# An Fv on a CHC2 Zinc Finger Protein: Charge, Aromatics and Tight Corners

The surface covered by this antibody Fv is a mixed one: lysines and tyrosines, an arginine, a few hydrophobic side chains and a glycine-rich strand. It belongs to a CHC2 zinc finger domain-containing protein from Bacteroidales. Everything below, structures and outcomes alike, is a model's prediction; no effect described here has been tested by experiment.

Target: MMNIEHIKSLSLKDYLANKGYYPVKEYTTYGMYRSPFREESSPSFKVDYRANLWYDFGRGEGGSIIDLVMKLHGCTLSQSIGLLENRVRLALLRRTTLNDR

Starting Fv, VH then VL: VH: EVKLQESGAELVKPGASVKLSCKASGYTFTDYYMDWVKQRPGQGLEWIGNINPKKGETNYNEKFKNKATLTVDTSSSTAYMQLSSLTSDDSAVYYCARVSGRAEDDPPGTLDFWGQGTSVTVSS VL: DIVMTQSQKFMSTSVGDRVSITCKASQNIFYLLSWYQQKPGKSPKPLIYWAKARHTGVPDRFTGSRSGTDFTLTISNVQSEDLADYFCEQIKSKPRTFGAGTKLELK

In silico complex, binder last:
């Protein structure tokens, strides 16, 4: 079982990429995305890679990967942790399966 | 290396105006907001306003909108602040400071590079 | 305007100690808070942005944290060069606003 600090350290950029979200503009330390919460033409959703936090300027809110999962899935804190733990567990199983082959 | 070089100390009389300069080097001047900050002894830091050097757009703290005028000269990579109708309350150190993150992205950003400060003394 | 309150004007410490400097926002700013260090006669130097991210070149002994509208800068293993003024700044809304500062002094 992973602690909350380890879950918060999971890359926002990688999580968003796995969900099909990519930066419209990208720099060394941050990327600008179209918000995963709404349709928009101009990117207003910043992911700071060093802080590993996001901020949605269109909604005036932000958070960690846990907050992102909670908002995207409409779920509780404990449910979001469970979803992120399962994602880590599945990634480890794929690694182990590939190495056994 | 990013550097902000401010103009020298000013000793001025009440009611006069002064124009402070901030010359930027080591980065693309027009890509980043330039902010100005006032510091009086014991009073802490006060944000005056900022300017987008590419667009010339300014935002002022309401407290300073009738005191300060921000301009730029993009050909010389220099930001300016004019202070008008000086009083003893205007005696302070004034900093220029660059906002982290590109101005076109207009996100909240830290003041990541600061000039050395310009001391303005208003004396009767 | 968002008011940033640093209730401790002075803090006394010794080299090697752990010290915590606090800053409270008058409303929700999320983690959009910066910490600055300022030594006498010098301009402010950025330490922490977005409440917890260290600026380039800032030692690991500086850490930032947040609980709601309460923000903390913690300095572990205080060194003599850490004796300075520390300011918080909210960057969520214009005008930018600063705490009044906390001066860290040697006991």
């Amino acid at each position: 079982m992973m602690n909350i600090e380890h879950i918060k350290s999971l890359s926002l950029k990688d999580y968003l990429a796995n969900k099909g979200y990519y930066p419209v503009k990208e720099y060394t330390t941050y990327g600008m995305y179209r918000s995963p919460f709404r349709e928009e033409s101009s990117p207003s959703f910043k992911v700071d890679y060093r802080a590993n936090l996001w901020y949605d300027f269109g909604r005036g809110e932000g958070g960690s990967i846990i907050d992102l999962v909670m908002k995207l899935h409409g779920c509780t804190l404990s449910q979001s942790i469970g979803l992120l733990e399962n994602r880590v567990r599945l990634a480890l199983l794929r690694r182990t399966t590939l190495n056994d082959r | 290396e990013v550097k902000l070089q401010e103009s020298g100390a000013e000793l001025v009389k009440p009611g006069a105006s002064v124009k402070l300069s901030c010359k930027a080097s080591g980065y693309t001047f027009t890509d980043y907001y330039m902010d100005w900050v006032k510091q009086r002894p014991g009073q802490g830091l006060e944000w005056i306003g900022n300017i987008n050097p590419k667009k010339g757009e300014t935002n002022y703290n309401e407290k300073f909108k009738n005191k300060a005028t921000l301009t730029v000269d993009t050909s010389s990579s220099t930001a300016y602040m004019q202070l008008s109708s000086l009083t003893s309350d205007d005696s302070a150190v004034y900093y220029c400071a660059r906002v982290s993150g590109r101005a076109e992205d207009d996100p909240p950003g830290t003041l990541d590079f600061w000039g050395q400060g310009t001391s303005v003394t208003v004396s009767s | 305007d968002i008011v940033m309150t640093q209730s401790q004007k002075f803090m006394s410490t010794s080299v090697g100690d752990r010290v915590s400097i606090t800053c409270k926002a008058s409303q929700n700013i999320f983690y959009l808070l910066s910490w600055y260090q300022q030594k006498p006669g010098k301009s402010p130097k950025p330490l922490i942005y977005w409440a917890k991210a260290r600026h380039t070149g800032v030692p690991d002994r500086f850490t930032g944290s947040r609980s709601g509208t309460d923000f903390t800068l913690t300095i572990s293993n205080v060194q003599s060069e850490d004796l300075a003024d520390y300011f918080c700044e909210q960057i969520k809304s214009k005008p930018r606003t600063f705490g009044a500062g906390t001066k860290l002094e040697l006991k």

Residues are numbered sequentially along each chain, not by an antibody scheme.

In the starting model, the long CDR-H3 of VH met target residues K25, Y27, Y30 and M32. VH E104 and D105 both formed salt bridges with K25, R102 packed on Y27, and P107 and P108 lay against F57. VL covered the rest. Its F30, Y31 and L32 met the stretch from L53 to G63, W50 sat among K46, D48, A51, L53 and Y55, and Y49, A53, R54 and T56 gathered near D48, R50 and A51. This Fv was the first parent. Each candidate was compared with the parent of the moment and replaced it only if predicted to be better.

## 1. VL A53 to I

A to I at position 53 of VL: binding outlook likely negative, by a large margin, so the parent stayed. A53, in CDR-L2, was a small residue packed on target A51. The isoleucine touched both A51 and R50, yet nearby VL Y49 lost its hydrogen bond and packing to D48 and bonded to R50 instead. The extra bulk probably cost more in this tight spot than its own contacts returned.

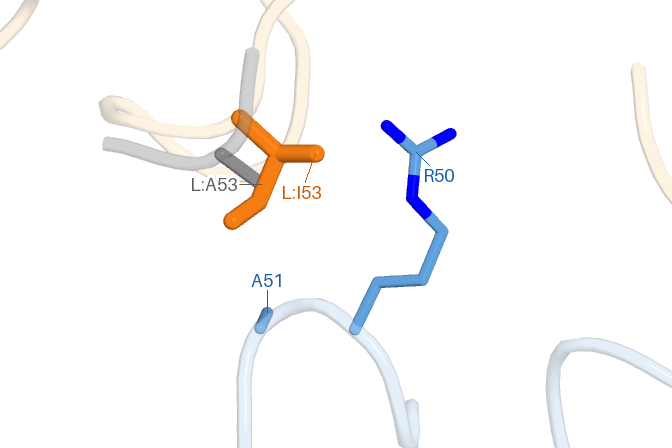
VL A53I beside target R50 and A51, with the old side chain in gray, the new one in orange and the target in blue. These views use one predicted model apiece and draw its polar contacts as dashes; the text counts only contacts that most of the models share.

## 2. VH D105 to G with VL L32 to Y

This candidate joined D to G at position 105 of VH and L to Y at position 32 of VL. Checked in silico, the pair looked like a severe downgrade, and the parent was kept. D105 had made a salt bridge with K25, a hydrogen bond to Y30 and packing on Y30 and M32; L32 had packed on Y55. The model could not place the new interface reliably. Glycine has no charge to offer K25, a likely part of the loss, but the share due to L32Y is unknown.

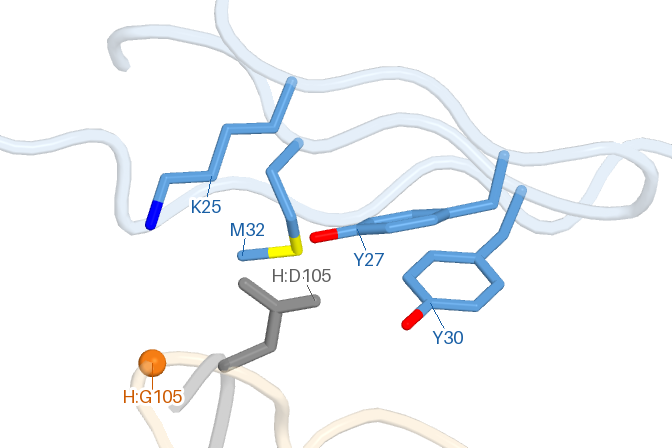
VH D105G, with target K25, Y27, Y30 and M32.

## 3. VL Y31 to D

With Y to D at position 31 of VL, the Fv was predicted to grip the target far less tightly, and the parent was retained. Y31, in CDR-L1, had packed on L53, G62 and G63, while its side chain hydrogen-bonded to the backbone of W54 and G63. No dependable pose emerged for the aspartate. A small, charged side chain is presumably a poor replacement for an aromatic one against L53 and the glycines.

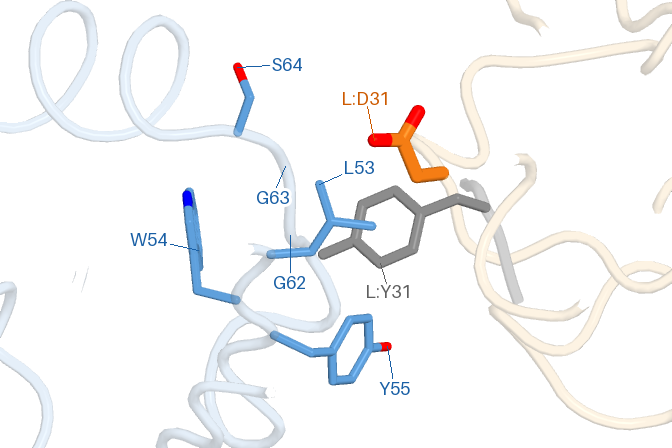
VL Y31D, with target L53, W54, Y55, G62, G63 and S64.

## 4. VH G101 to S

G to S at position 101 of VH: binding outlook likely negative, again strongly so, and the parent did not change. G101, in CDR-H3, only grazed target Y30. The serine variant gave no trustworthy pose, so its contacts cannot be read, and the small contact lost does not account for so large a predicted drop.

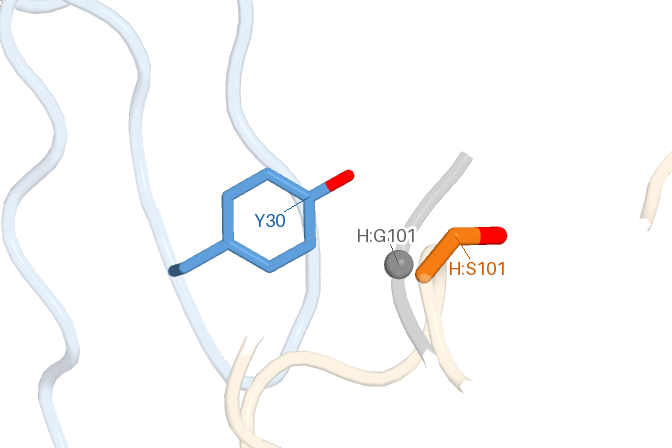
VH G101S laid onto the earlier design's pose, near target Y30.

## 5. VH V99 to G

Checked in silico, V to G at position 99 of VH looked like an upgrade, and this candidate became the new parent. V99, in CDR-H3, had no lasting contact with the target, and neither did the glycine. The one listed change lay elsewhere: VH D105 no longer packed on Y30. That is a loss, so the contacts leave the predicted gain unexplained.

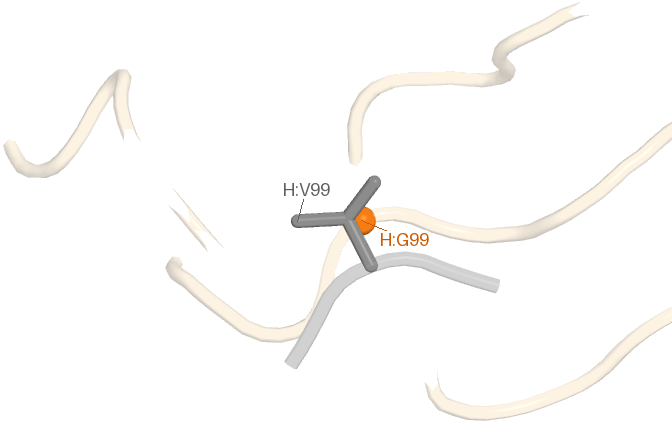
VH V99G, with no target residue close enough to be drawn.

## 6. VH R102 to P

The form with R to P at position 102 of VH was predicted to hold the target less tightly, and the V99G parent was carried on. R102 had packed on Y27, and its backbone had hydrogen-bonded to Y30. Proline packed on Y30 and M32 instead, giving up both earlier interactions, while D105 lost its packing on M32. The new hydrophobic contacts apparently did not make up for the old ones.

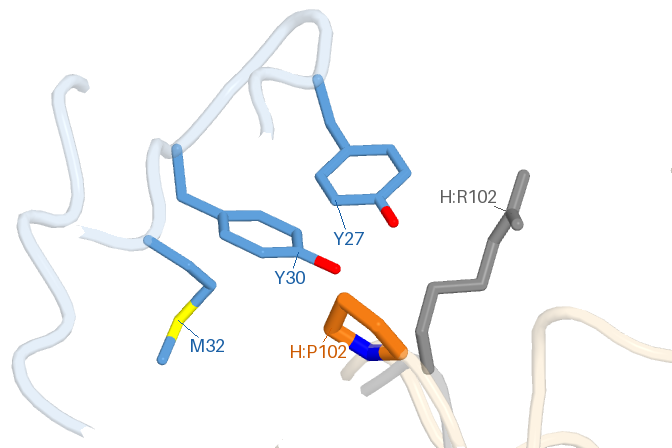
VH R102P, with target Y27, Y30 and M32.

## 7. VL F30 to K with VL H55 to Y

Two VL mutations came together here, F to K at position 30 and H to Y at position 55. Binding outlook: likely negative, so the parent remained. F30, in CDR-L1, had packed on target Y55, E61 and G62; the lysine kept only Y55. At VL position 55, histidine and tyrosine alike just brushed R50. The thinner contact at position 30 is the more visible change, and a charged chain may suit this patch less well than an aromatic ring, though the pair was not separated.

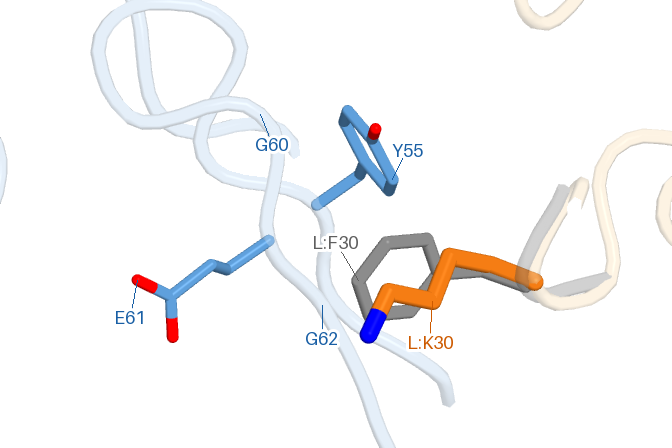
VL F30K, with target Y55, G60, E61 and G62.

## 8. VL F30 to I with VL Y49 to F

This candidate carried F to I at position 30 and Y to F at position 49, both in VL. Checked in silico, it looked like a downgrade and was set aside. I30 kept Y55 and E61 but lost G62. F49 still packed on D48 and R50, without the hydrogen bond to D48. Nearby, K52 lost its packing on A51, A53 its packing on R50, and R54 its backbone hydrogen bond to R50. Losing a polar group beside D48 may have hurt, but the two mutations cannot be told apart.

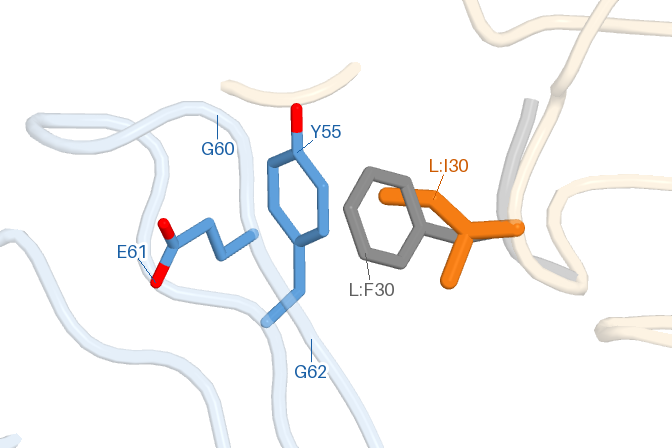
VL F30I, with target Y55, G60, E61 and G62.

## 9. VL Y49 to L

With L in place of Y at position 49 of VL, the Fv was predicted to grip less tightly, and the parent stood. Y49, a framework residue, had hydrogen-bonded to D48 and packed on D48 and R50; leucine packed on R50 alone. VL W50 picked up a hydrogen bond to D48, but Y31 lost its packing on G62 and its bond to the backbone of G63. Leucine cannot hydrogen-bond through its side chain, which probably makes it a weaker partner for D48.

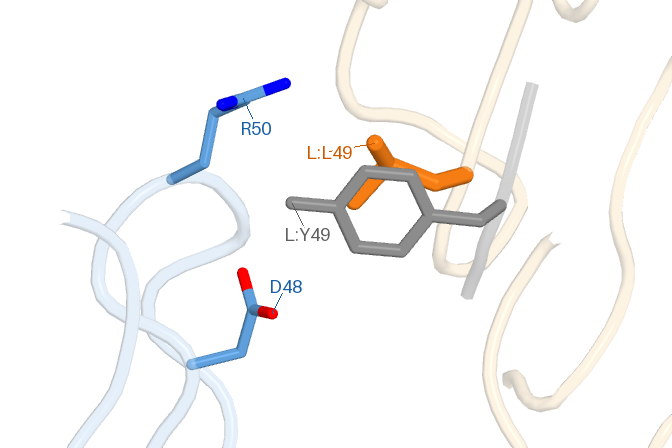
VL Y49L, with target D48 and R50.

## 10. VH R102 to Y with VL F30 to M

R to Y at position 102 of VH was paired with F to M at position 30 of VL: binding outlook likely negative, and heavily so. The parent was unchanged. In it, R102 packed on Y27 with a backbone hydrogen bond to Y30, and F30 packed on Y55, E61 and G62. Neither new residue could be placed with confidence, so the model shows neither which contacts failed nor which mutation was to blame.

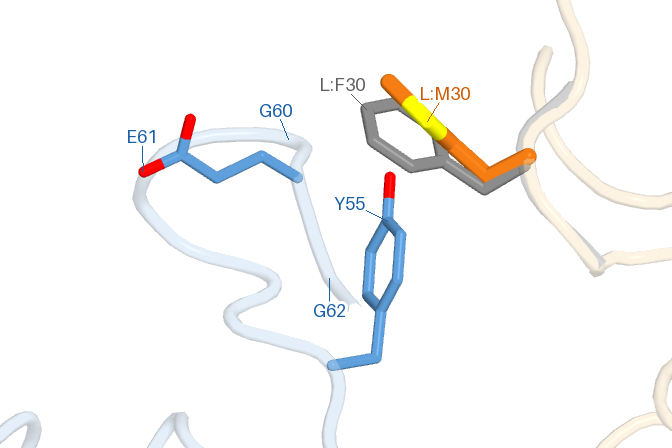
VL F30M laid onto the earlier design's pose, with target Y55, G60, E61 and G62.

## 11. VL F30 to T with VL K92 to Y

Here F to T at position 30 accompanied K to Y at position 92, both in VL. Checked in silico, the pair looked like a downgrade, and the parent was kept. T30 held only Y55, losing E61 and G62. In CDR-L3, K92 had packed on Y55, whereas Y92 merely skimmed Y55 and G60. Y31 gained packing on Y55, but W50 lost A51 and A53 lost R50. Threonine's smaller size probably explains the thinner contact at position 30; the overall drop belongs to the pair.

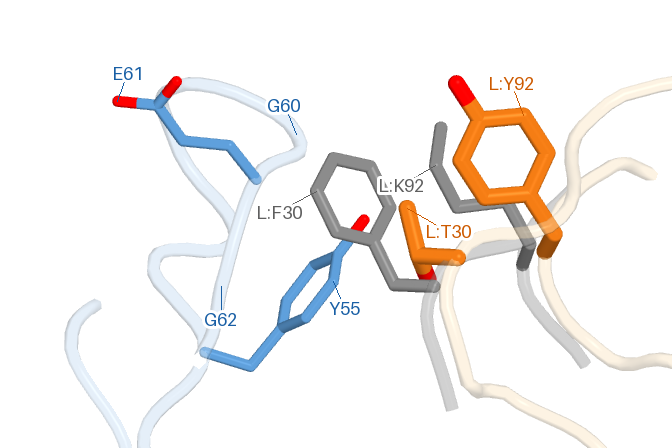
VL F30T and K92Y, with target Y55, G60, E61 and G62.

## 12. VH G101 to D

The form with D at VH position 101 in place of G was predicted to grip the target just as tightly, so the parent was not replaced. G101 had only grazed Y30; the aspartate packed on Y30 and formed a salt bridge with K46. Opposite charges suit each other here, yet the added contacts brought no predicted gain, and their cost, if any, is not visible.

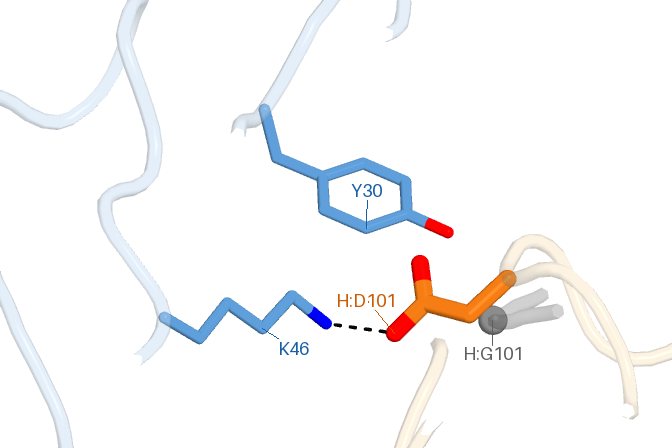
VH G101D, with target Y30 and K46.

## 13. VH P108 to F with VL L33 to A

P to F at position 108 of VH was combined with L to A at position 33 of VL: binding outlook likely positive, and the candidate became the new parent. None of the four residues, old or new, had a lasting contact with the target in this comparison. Elsewhere, VH D105 regained packing on Y30 and D106 packed on F57, while VL F30 lost its packing on Y55. The benefit may be indirect, and it cannot be assigned to either mutation.

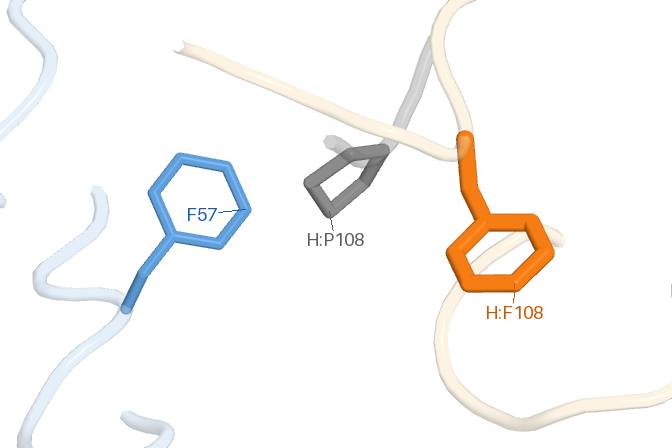
VH P108F, with target F57.

## 14. VL F30 to Y with VL K52 to S

This candidate changed F to Y at position 30 and K to S at position 52, both in VL. Checked in silico, it looked like a wash, and the parent was kept. Y30 packed on E61 just as F30 had. K52, in CDR-L2, had packed on A51 and L53 and hydrogen-bonded to the backbone of A51; the shorter serine kept none of this. Those contacts may therefore count for little, unless Y30 offset their loss.

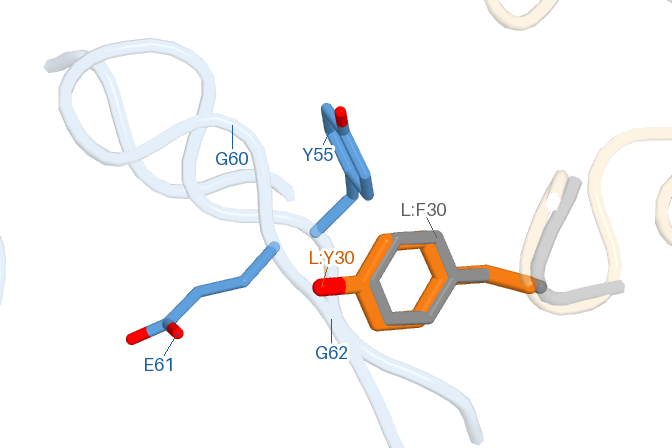
VL F30Y, with target Y55, G60, E61 and G62.

## 15. VH D106 to F with VL Y31 to L

With D to F at position 106 of VH and Y to L at position 31 of VL, the Fv was predicted to grip the target far less tightly, and the parent held. D106 had paired its charge with K46 and packed on F57; F106 packed on Y30, K46 and F57 without the salt bridge. L31 kept L53 and G63 but lost G62 and the hydrogen bonds to the backbone of W54 and G63. VL K52 also lost its A51 contacts and came near K8, a like charge. The lost salt bridge is a plausible contributor, but the mutations were not tested apart.

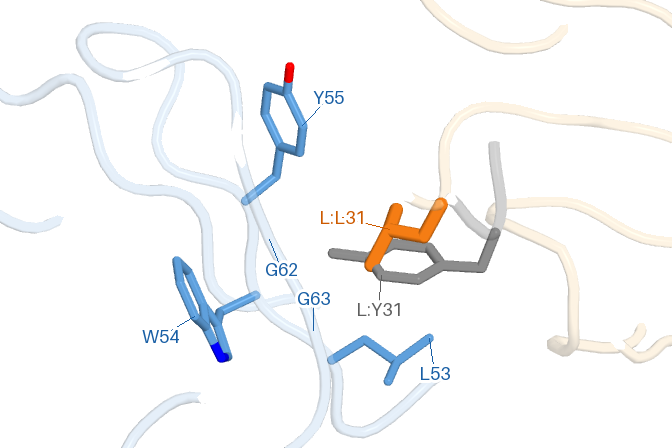
VL Y31L, with target L53, W54, Y55, G62 and G63.

## 16. VL Y31 to F with VL I91 to N

Y to F at position 31 came with I to N at position 91, both in VL: binding outlook likely positive, and this candidate became the new parent. F31 gave up the hydrogen bonds to the backbone of W54 and G63, but kept its packing on L53, G62 and G63 and added Y55. Position 91, in CDR-L3, had no lasting target contact before or after. An aromatic ring without a polar group seems to suit this patch, though N91 may share the credit.

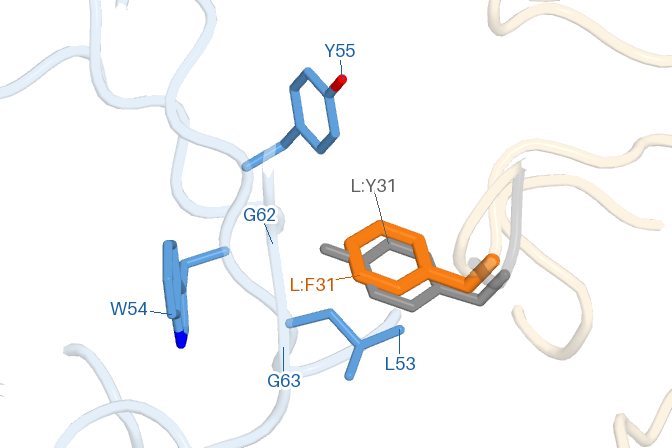
VL Y31F, with target L53, W54, Y55, G62 and G63.

## 17. VL K92 to L

Checked in silico, K to L at position 92 of VL looked like a wash, so the parent stayed. K92 had only skimmed Y55 and G60, while leucine packed on Y55. A hydrophobic side chain beside an aromatic one is reasonable chemistry, but here it brought no predicted advantage.

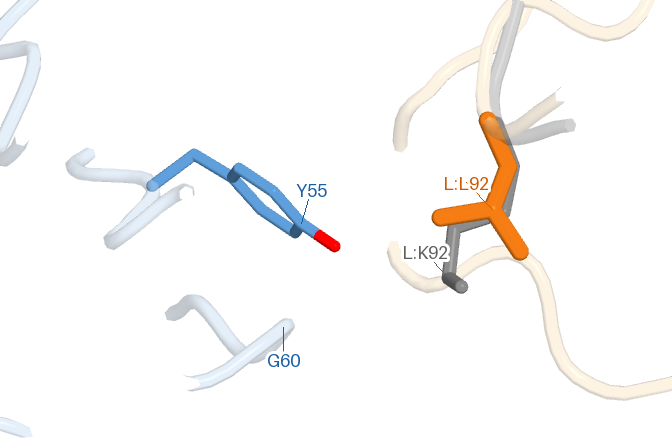
VL K92L, with target Y55 and G60.

## 18. VL F30 to M with VL T56 to S

The form carrying F to M at position 30 and T to S at position 56, both in VL, was predicted to grip the target just as tightly, and the parent was not replaced. M30 kept Y55 and E61 but lost G62. T56 had hydrogen-bonded to R50, which S56 only brushed. These small losses left no predicted mark, or offset each other unseen.

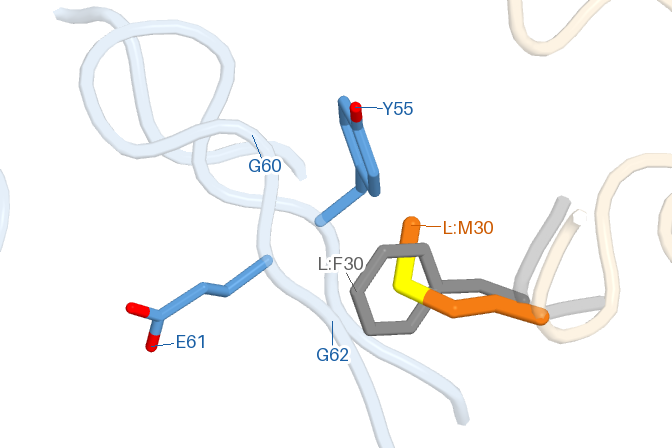
VL F30M, with target Y55, G60, E61 and G62.

## The final design

The overall best was the parent left standing after the last comparison. It carried V99G and P108F in VH, and Y31F, L33A and I91N in VL, and was predicted to be far better than the starting Fv.

Final Fv, VH then VL: VH: EVKLQESGAELVKPGASVKLSCKASGYTFTDYYMDWVKQRPGQGLEWIGNINPKKGETNYNEKFKNKATLTVDTSSSTAYMQLSSLTSDDSAVYYCARGSGRAEDDPFGTLDFWGQGTSVTVSS VL: DIVMTQSQKFMSTSVGDRVSITCKASQNIFFLASWYQQKPGKSPKPLIYWAKARHTGVPDRFTGSRSGTDFTLTISNVQSEDLADYFCEQNKSKPRTFGAGTKLELK

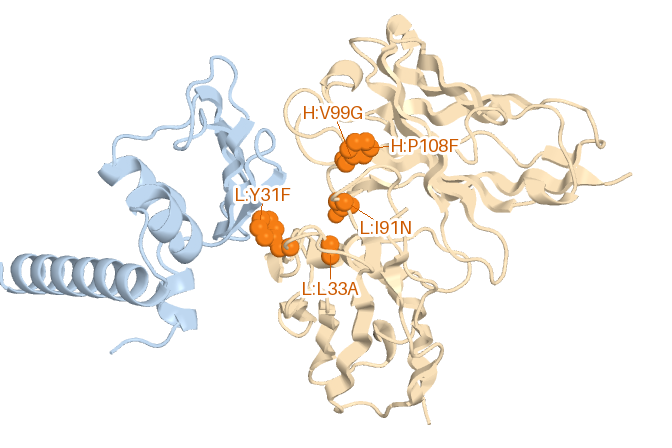
The whole final complex, with the target in pale blue, the binder in pale orange and the side chains that differ from the start as orange spheres.

## What this target wants from a binder

The predictions favor acidic side chains in CDR-H3 facing the target's lysines: E104 and D105 toward K25, and D106 toward K46. Replacing D105 or D106 came with large predicted losses, though each time alongside a second mutation. A further acid at position 101 reached K46 without benefit, so more charge is not automatically better. R102 is best kept, since proline alone was worse and tyrosine, in a pair, far worse.

In VL, position 31 favors an aromatic residue against L53 and the glycines at 62 and 63. Phenylalanine appeared in an improved pair, aspartate alone was far worse, and leucine was far worse in a pair. Position 30 is more tolerant: tyrosine and methionine each appeared in a neutral pair, but lysine, isoleucine and threonine appeared only in worse ones, and methionine also in a far worse one. Position 49 favors tyrosine, which can both pack and hydrogen-bond beside D48, and position 53 favors a small residue, since isoleucine was far worse there.

Finally, contact counting has limits. V99G helped without touching the target, and K92L added packing without helping. The predictions favor protecting the charged and aromatic anchors first, avoiding bulk at VL position 53, and testing paired mutations singly before trusting either one.